The target is the putative pre-16S rRNA nuclease from Candidatus Kinetoplastibacterium, shown here as a sequence that may be one domain of the protein.

Target sequence: MLQEVLLSFDYGTKKIGVGIGNTFSFIAKPLEIIFCKNNDFFARIGFLIKYWDVRMVIVGHSLDLDRKEQEITGLIYHFADQLIRRFGVKVEFVDESYSSIEAQQIVKNGNDDAIAAAIILQRYLDDLYFHGDFN

Starting nanobody sequence: QVQLQESGGGLVQPGGSLRLSCAASGSVSSSDIRGWYRQAPGKQREPVAISASNGRTYYAEPVKGRFTISRDNAQNKVYLQMNSLKPEDTAVYYCWLMRTGPIESSWGQGTQVTVSS

Folding the sequences together gives this model.
């Protein structure tokens, strides 16, 4: 397995939480929050992808929550397509449907979407470590 | 491999209607995400309507209430009903399919829709 740096995104229409992790330590950490209001978020994402030499990104994907989250699910697919088209990265979804309560508990003392993005990435890295290419 | 073929485009008067159709063949699944994008002259391609496999839909703000996406999983087709068409709807409309394991997008060739008096 190549040692790689990965980014993760907790996509929202107002804010995008960014996590960062790697396949050296298999540890994910919050990186930043990108605010969408001034509409430079793809430029910022592109900078991060280039700076960290990222080839693969993880996007949180909730399939079964309230009506509001149903509408954002369509935008998440467009977001993923844009990441591929603009930056040539591989994109994987991590399903948050069963784990959204856990994410809320960990973020309970903050409104830091970057922490939620780190949780998404940590789950991906844990799965990769225990069930994937390293065993 | 997925192949997408659009049909139903054309010239229509303002206020008119068109129905676009997209046939999918190859390695298609009822769990694929389907949608329509459009590209007007001098603009970037942008989403118009997206349908998830579970029936959930997204519509771009300018087309809400006027356009309806639907799908026929038995025939591997997706449709875009476009009502109350306006000149600003003039664009090439692309059928789009996304697989989610692994994530890959496939595009049709596009069909021209022109709304003009």
């Amino acid at each position: 397995m190549l040692q790689e740096v990965l980014l993760s995104f907790d996509y929202g229409t107002k804010k995008i939480g960014v996590g960062i992790g790697n396949t050296f330590s298999f540890i994910a950490k919050p990186l930043e929050i990108i605010f969408c209001k001034n509409n430079d978020f793809f430029a910022r994402i592109g900078f991060l992808i280039k700076y960290w030499d990222v080839r693969m990104v993880i996007v949180g994907h909730s399939l079964d929550l309230d009506r509001k989250e149903q509408e954002i699910t369509g935008l998440i697919y467009h977001f993923a397509d844009q990441l591929i088209r603009r930056f040539g990265v591989k994109v994987e979804f991590v399903d948050e449907s069963y784990s959204s309560i856990e994410a809320q508990q960990i973020v309970k003392n903050g409104n830091d979407d970057a922490i939620a993005a780190a949780i998404i990435l940590q789950r991906y890295l844990d799965d990769l470590y225990f069930h994937g290419d390293f065993n | 491999q997925v192949q997408l073929q659009e049909s139903g485009g054309g010239l229509v008067q303002p206020g008119g209607s068109l129905r676009l159709s997209c046939a999918a063949s190859g390695s298609v699944s009822s769990s694929d995400i389907r949608g329509w994008y459009r590209q007007a002259p001098g603009k970037q391609r942008e989403p118009v309507a997206i349908s998830a496999s579970n029936g959930r839909t997204y519509y771009a703000e300018p087309v809400k209430g006027r356009f309806t996406i639907s799908r026929d999983n038995a025939q591997n087709k997706v449709y875009l009903q476009m009502n109350s068409l306006k000149p600003e709807d003039t664009a090439v409309y692309y059928c789009w399919l996304m697989r989610t394991g692994p994530i890959e997008s496939s595009w049709g060739q596009g069909t021209q829709v022109t709304v003009s008096s």

Structures and outcomes alike are computed: what follows describes how binding is expected to shift, and none of it has been measured at the bench. Residues are numbered sequentially along each chain.

The first mutant carries the substitution tryptophan 96 to histidine, in CDR3 of the nanobody. In the starting design, which is the first incumbent, Trp96 makes only slight contact with the target's Tyr77 and Asp81. The mutant is far inferior by the score, and the starting design stays in place. No reliable placement emerges for His96, so its contacts cannot be read. Histidine has a smaller, more polar ring, which may suit Tyr77 less well, though such light contacts hardly account for so large a loss.

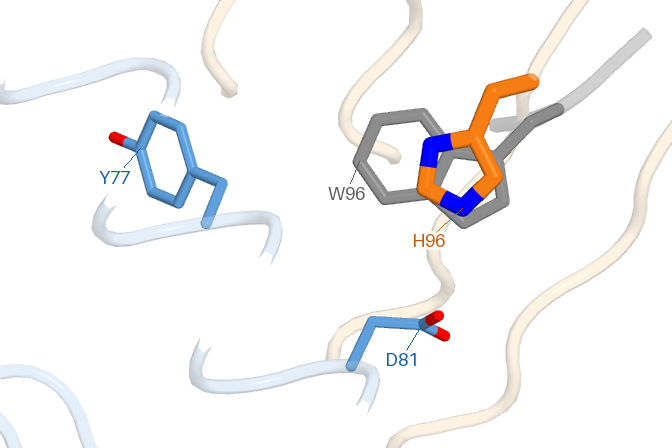
Close-up of tryptophan 96 to histidine, with the old side chain in gray, the new one in orange and the target's Tyr77 and Asp81 in blue. Dashes in these pictures mark polar contacts in a single prediction; only those that persist from model to model count as bonds in the text.

Next comes isoleucine 103 to phenylalanine, also in CDR3. Ile103 lies against the target's Ile84, on a helix, and against Val91, Glu92 and Phe93, on a strand. By the score this mutant, too, is far inferior to the incumbent, which is retained. The model gives no dependable position for Phe103. Phenylalanine is nonpolar like isoleucine but larger, so a plausible reading is that the added bulk is poorly accommodated here.

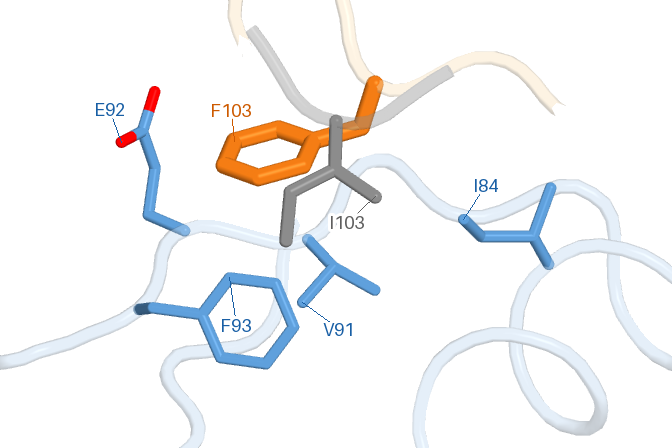
Close-up of isoleucine 103 to phenylalanine, with the target's Ile84, Val91, Glu92 and Phe93.

In the third mutant the substitution is serine 105 to lysine, near the end of CDR3. Ser105 hydrogen-bonds to the target's Asp81. Far inferior by the score, the mutant is set aside and the starting design remains the incumbent. Lys105 has no trustworthy pose. A positive charge near an aspartate might have been expected to help, so the contacts do not explain the result; the much greater size of lysine is one possible cause.

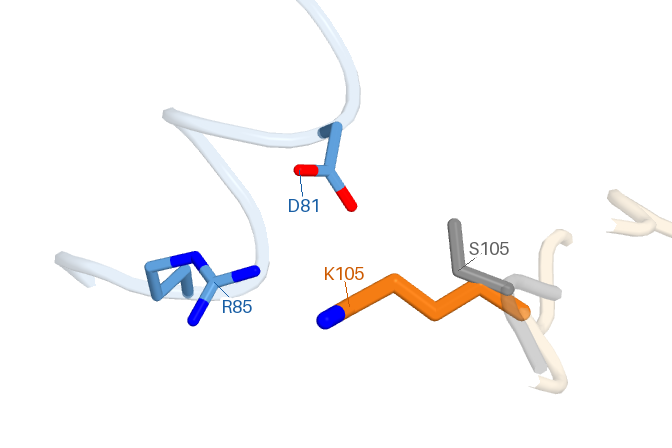
Close-up of serine 105 to lysine, with the target's Asp81 and Arg85.

The substitution isoleucine 33 to asparagine moves attention to CDR1, where Ile33 rests against the target's Tyr77. The incumbent keeps its place, for the mutant is again inferior by a large margin. Where Asn33 would sit is not resolved with any confidence. Asparagine replaces a nonpolar side chain with a polar one, and this probably weakens the contact with the ring of Tyr77.

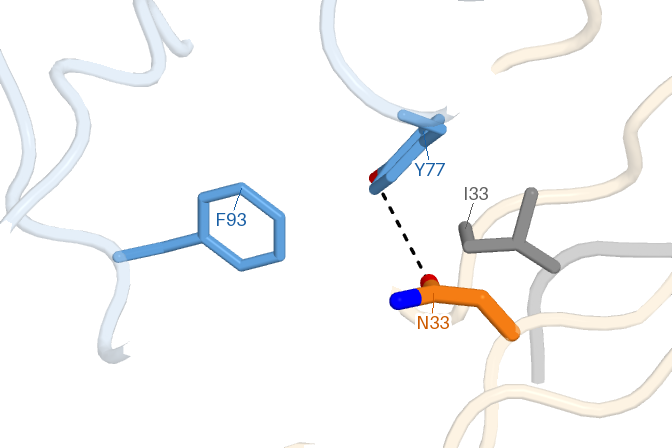
Close-up of isoleucine 33 to asparagine, with the target's Tyr77 and Phe93.

Tyrosine 58 to arginine is a substitution in CDR2. The tyrosine sits over the target's Gly74 and Leu75, neighbours on a helix. The score places the mutant far below the incumbent, and Tyr58 is kept. The prediction for Arg58 is too uncertain to yield contacts. Arginine is long enough to reach the same surface, but it brings a charge and lacks the tyrosine's ring, which may matter beside glycine and leucine.

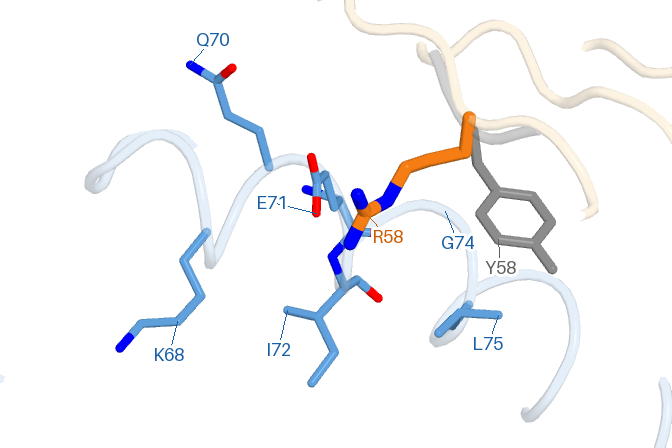
Close-up of tyrosine 58 to arginine, the variant laid onto the earlier design's pose, with the target's Lys68, Gln70, Glu71, Ile72, Gly74 and Leu75.

At the same position, the substitution tyrosine 58 to histidine is made on the unchanged starting design, so the contacts at stake are still those with the target's Gly74 and Leu75. This mutant is likewise far inferior by the score and is not carried forward. His58 is left without a convincing pose. Histidine retains an aromatic ring, but a smaller and more polar one, so aromaticity by itself appears not to be enough.

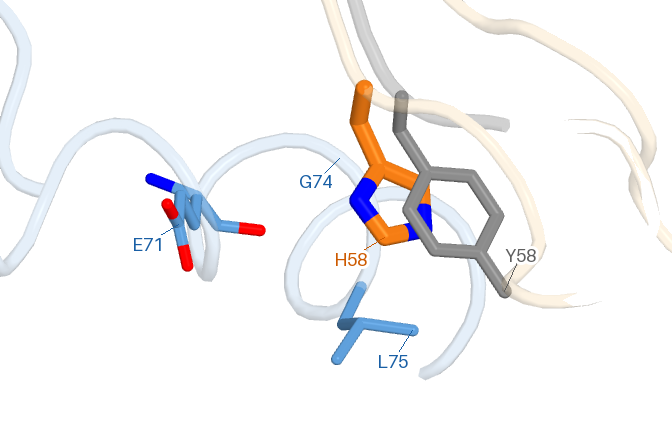
Close-up of tyrosine 58 to histidine, with the target's Glu71, Gly74 and Leu75.

Tyrosine 58 to glutamine removes the ring without adding a charge, and again the side chain replaced is the one that touches the target's Gly74 and Leu75. A large deficit in the score separates the mutant from the incumbent, which stands. Gln58 cannot be placed with assurance. Since glutamine is uncharged, charge cannot be the whole difficulty; losing the tyrosine's broad, largely nonpolar surface is the likelier one.

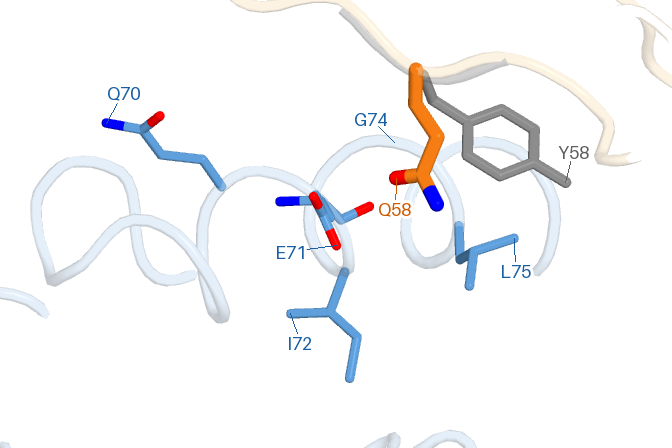
Close-up of tyrosine 58 to glutamine, the variant laid onto the earlier design's pose, with the target's Gln70, Glu71, Ile72, Gly74 and Leu75.

The substitution serine 105 to tyrosine returns to the CDR3 residue that hydrogen-bonds to the target's Asp81. Tyrosine keeps a hydroxyl group but adds a large ring. The mutant is far inferior by the score, leaving the incumbent as it was. No firm position is predicted for Tyr105. Tyrosine and lysine differ in charge and aromaticity but are both much bigger than serine, which suggests that space is limited at this position.

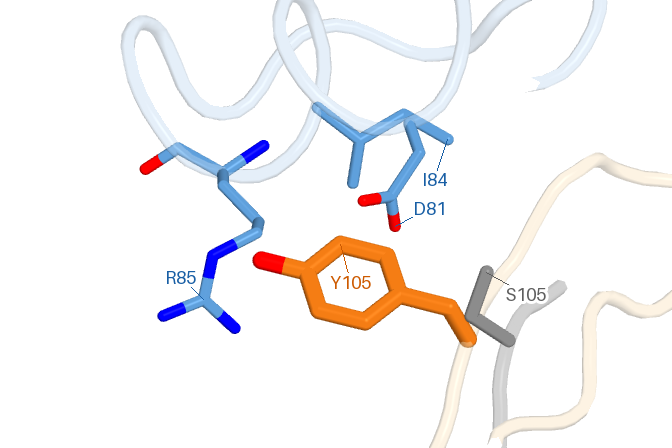
Close-up of serine 105 to tyrosine, with the target's Asp81, Ile84 and Arg85.

With tyrosine 58 to lysine, the CDR2 residue beside the target's Gly74 and Leu75 is exchanged for a flexible, positively charged one. The result is far inferior by the score, and the starting design continues as the incumbent. The pose of Lys58 is not dependable. As with arginine, the likely cost is the loss of the tyrosine's ring from a surface that includes a leucine.

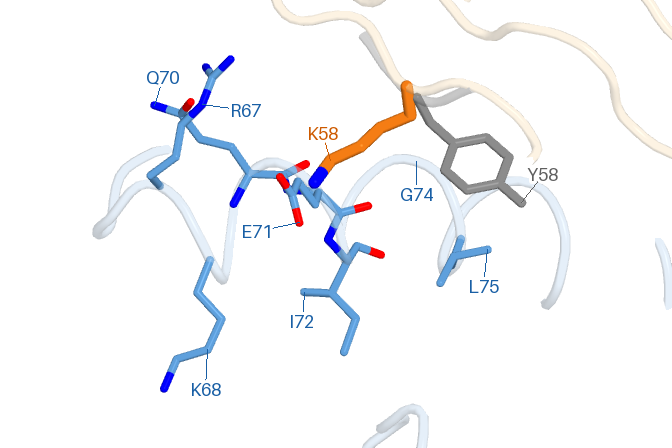
Close-up of tyrosine 58 to lysine, the variant laid onto the earlier design's pose, with the target's Arg67, Lys68, Gln70, Glu71, Ile72, Gly74 and Leu75.

Alanine 52 to methionine is a substitution elsewhere in CDR2, where the small Ala52 meets the target's Tyr77. The mutant is inferior by the score, plainly though not drastically, and Ala52 is retained. Met52 receives no well-defined placement. Methionine is nonpolar, as alanine is, but considerably longer, so crowding around Tyr77 is a reasonable guess.

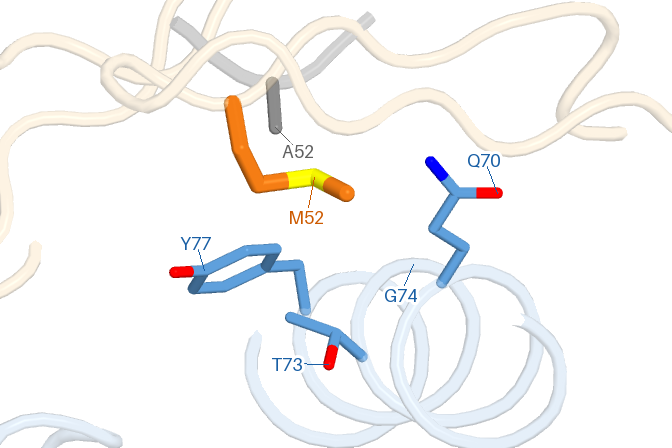
Close-up of alanine 52 to methionine, with the target's Gln70, Thr73, Gly74 and Tyr77.

The substitution arginine 56 to lysine, also in CDR2, preserves the positive charge. Arg56 hydrogen-bonds through its side chain to the backbone of the target's Leu63 and lies along Gln70. Here the score scarcely separates mutant from incumbent: the two are about equal, and the starting design is kept. Lys56 still lies along Gln70 but no longer bonds to Leu63, which suggests that this hydrogen bond contributes little to the predicted binding.

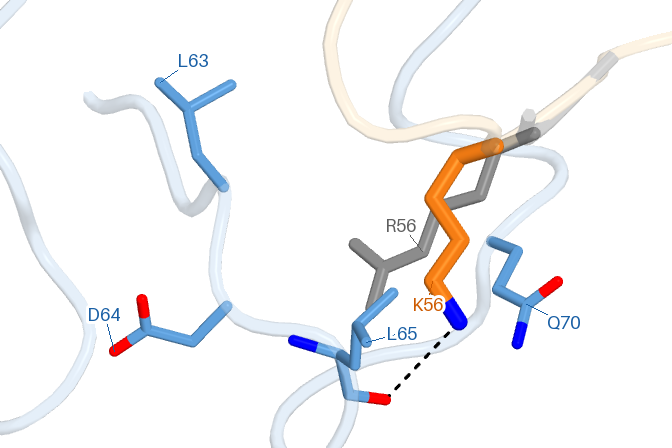
Close-up of arginine 56 to lysine, with the target's Leu63, Asp64, Leu65 and Gln70.

Threonine 100 to tyrosine is a CDR3 substitution at a residue that just grazes the target's Phe93. The mutant is inferior by the score and the incumbent is unchanged. Tyr100 is not confidently positioned. An aromatic residue might have been expected to suit Phe93, so the contacts leave the result unexplained, although tyrosine's larger size may be a hindrance.

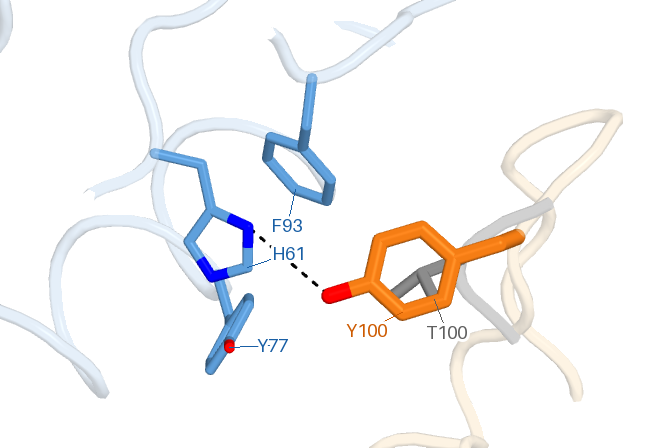
Close-up of threonine 100 to tyrosine, with the target's His61, Tyr77 and Phe93.

Isoleucine 103 to valine shortens the CDR3 side chain that lies against the target's Ile84, Val91, Glu92 and Phe93. By the score the mutant is far superior, so it becomes the incumbent and Val103 is carried forward. Val103 stays against Ile84, Val91 and Phe93 but gives up Glu92; its backbone now hydrogen-bonds with that of Val91, and the nanobody's Trp96 gains a closer contact with Tyr77. The smaller nonpolar side chain probably fits this patch better, in keeping with the poor showing of phenylalanine.

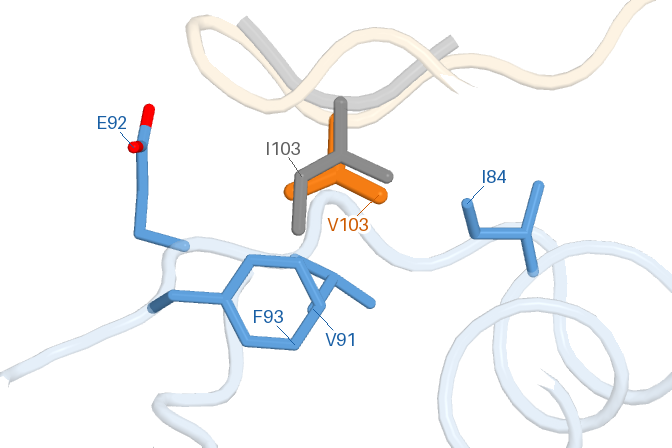
Close-up of isoleucine 103 to valine, with the target's Ile84, Val91, Glu92 and Phe93.

On this new incumbent, the substitution methionine 98 to histidine is made in CDR3. Met98 now touches the target's Tyr77, Ala80, Asp81 and Phe93. The mutant proves far inferior by the score, and the version with Met98 and Val103 is retained. His98 has no pose that can be relied on. Histidine is more polar than methionine, a probable disadvantage among neighbours that are mostly nonpolar or aromatic.

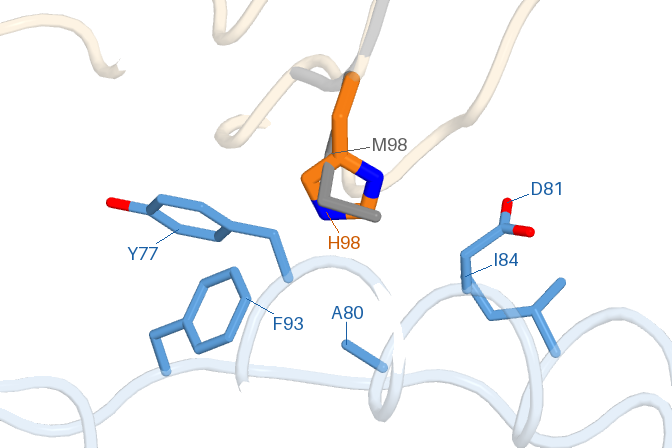
Close-up of methionine 98 to histidine, the variant laid onto the earlier design's pose, with the target's Tyr77, Ala80, Asp81, Ile84 and Phe93.

Methionine 98 to leucine alters the same residue, with its contacts to the target's Tyr77, Ala80, Asp81 and Phe93, but keeps it nonpolar. The mutant is superior by the score and takes over as the incumbent, now with Leu98 and Val103. Leu98 holds Tyr77, Asp81 and Phe93 and drops Ala80. A nonpolar side chain evidently remains acceptable here, but the contacts do not show why leucine should surpass methionine.

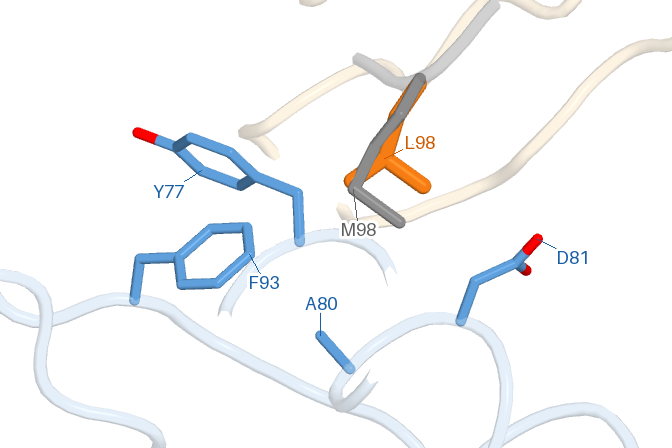
Close-up of methionine 98 to leucine, with the target's Tyr77, Ala80, Asp81 and Phe93.

The substitution isoleucine 50 to tyrosine falls in CDR2, where Ile50 touches the target's Gly74. Set against the incumbent, the mutant is far inferior by the score, and Ile50 is kept. Tyr50 does stay on Gly74 and adds Tyr77, and Ala52 also comes against Tyr77. Around it, however, Tyr58 exchanges Glu71 and Leu75 for Gln70 and Thr73, while Trp96 loses Tyr77. The bulk of tyrosine probably displaces these neighbours.

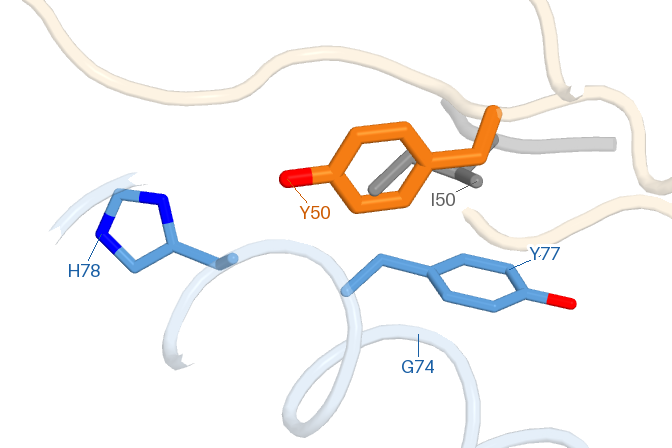
Close-up of isoleucine 50 to tyrosine, with the target's Gly74, Tyr77 and His78.

Tyrosine 58 to glutamate puts a negative charge in CDR2, at a residue that in the current incumbent touches the target's Glu71, Gly74 and Leu75. It is far inferior by the score, and the incumbent persists. Glu58 lacks a credible pose. Repulsion from Glu71 may add to the penalty, but the positively charged substitutions fare badly here too, so the loss of the tyrosine itself is the broader explanation.

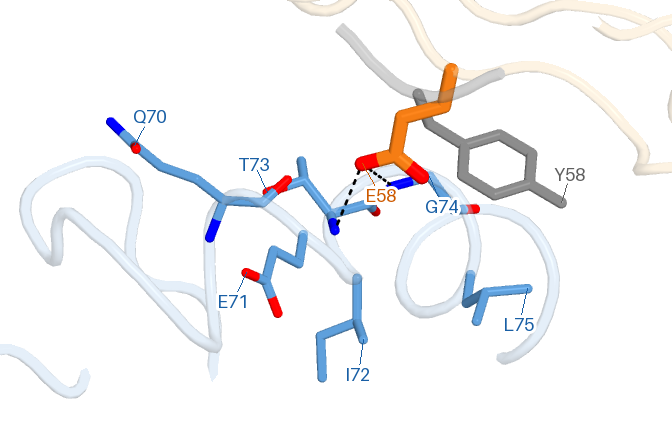
Close-up of tyrosine 58 to glutamate, with the target's Gln70, Glu71, Ile72, Thr73, Gly74 and Leu75.

Tyrosine 58 to histidine is then made again, this time with Leu98 and Val103 present and with contacts to the target's Glu71, Gly74 and Leu75 at stake. The mutant is inferior by the score, a plain rather than a large loss, and Tyr58 stays. His58 keeps Gly74 and Leu75, and its side chain hydrogen-bonds to the backbone of Glu71. That bond apparently does not make up for the tyrosine's larger, less polar ring.

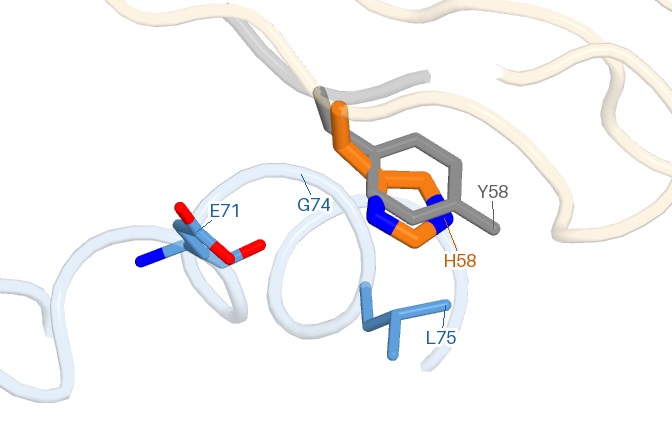
Close-up of tyrosine 58 to histidine, with the target's Glu71, Gly74 and Leu75.

The best design overall is therefore the starting nanobody with isoleucine 103 to valine and methionine 98 to leucine. It is far superior to the start by the score, and its modelled interface is held with moderate confidence.

Final nanobody sequence: QVQLQESGGGLVQPGGSLRLSCAASGSVSSSDIRGWYRQAPGKQREPVAISASNGRTYYAEPVKGRFTISRDNAQNKVYLQMNSLKPEDTAVYYCWLLRTGPVESSWGQGTQVTVSS

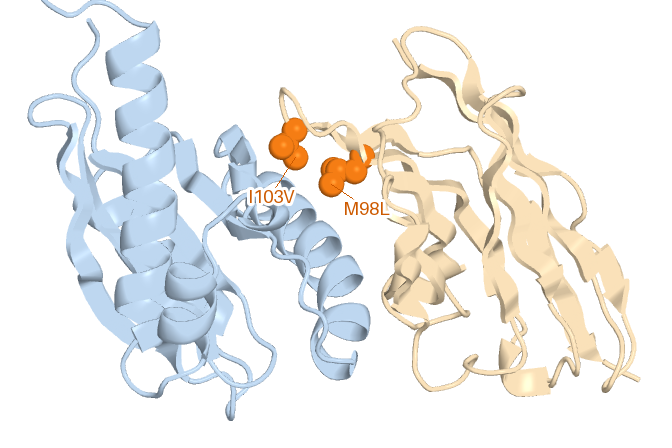
The whole final complex, with the target in pale blue, the binder in pale orange and the side chains that differ from the start as orange spheres.

What the predictions favor on this target is a compact, largely nonpolar interface centred on the helix residues Tyr77 and Asp81 and the neighbouring strand residues Val91 and Phe93. At nanobody position 103 they favor a small branched nonpolar side chain: valine over isoleucine, and isoleucine over phenylalanine. Position 98 calls for a nonpolar residue, with leucine ahead of methionine and histidine well behind. Isoleucine at position 33 and tryptophan at position 96 are each preferred to the one more polar replacement tried.

Position 58 gives the most consistent lesson. Tyrosine, set against Gly74 and Leu75, outscores arginine, lysine, glutamine, glutamate and histidine, so neither a charge nor a new hydrogen bond appears to replace its ring. Position 105 favors the small serine that hydrogen-bonds to Asp81, and position 56 tolerates either arginine or lysine.

The main thing to avoid is added bulk where the nanobody already sits close: methionine at position 52, tyrosine at 50, 100 or 105, lysine at 105 and phenylalanine at 103 all lose ground. Most of these mutants have no reliable pose, so crowding remains an inference, and positions tested with a single substitution support only a tentative rule.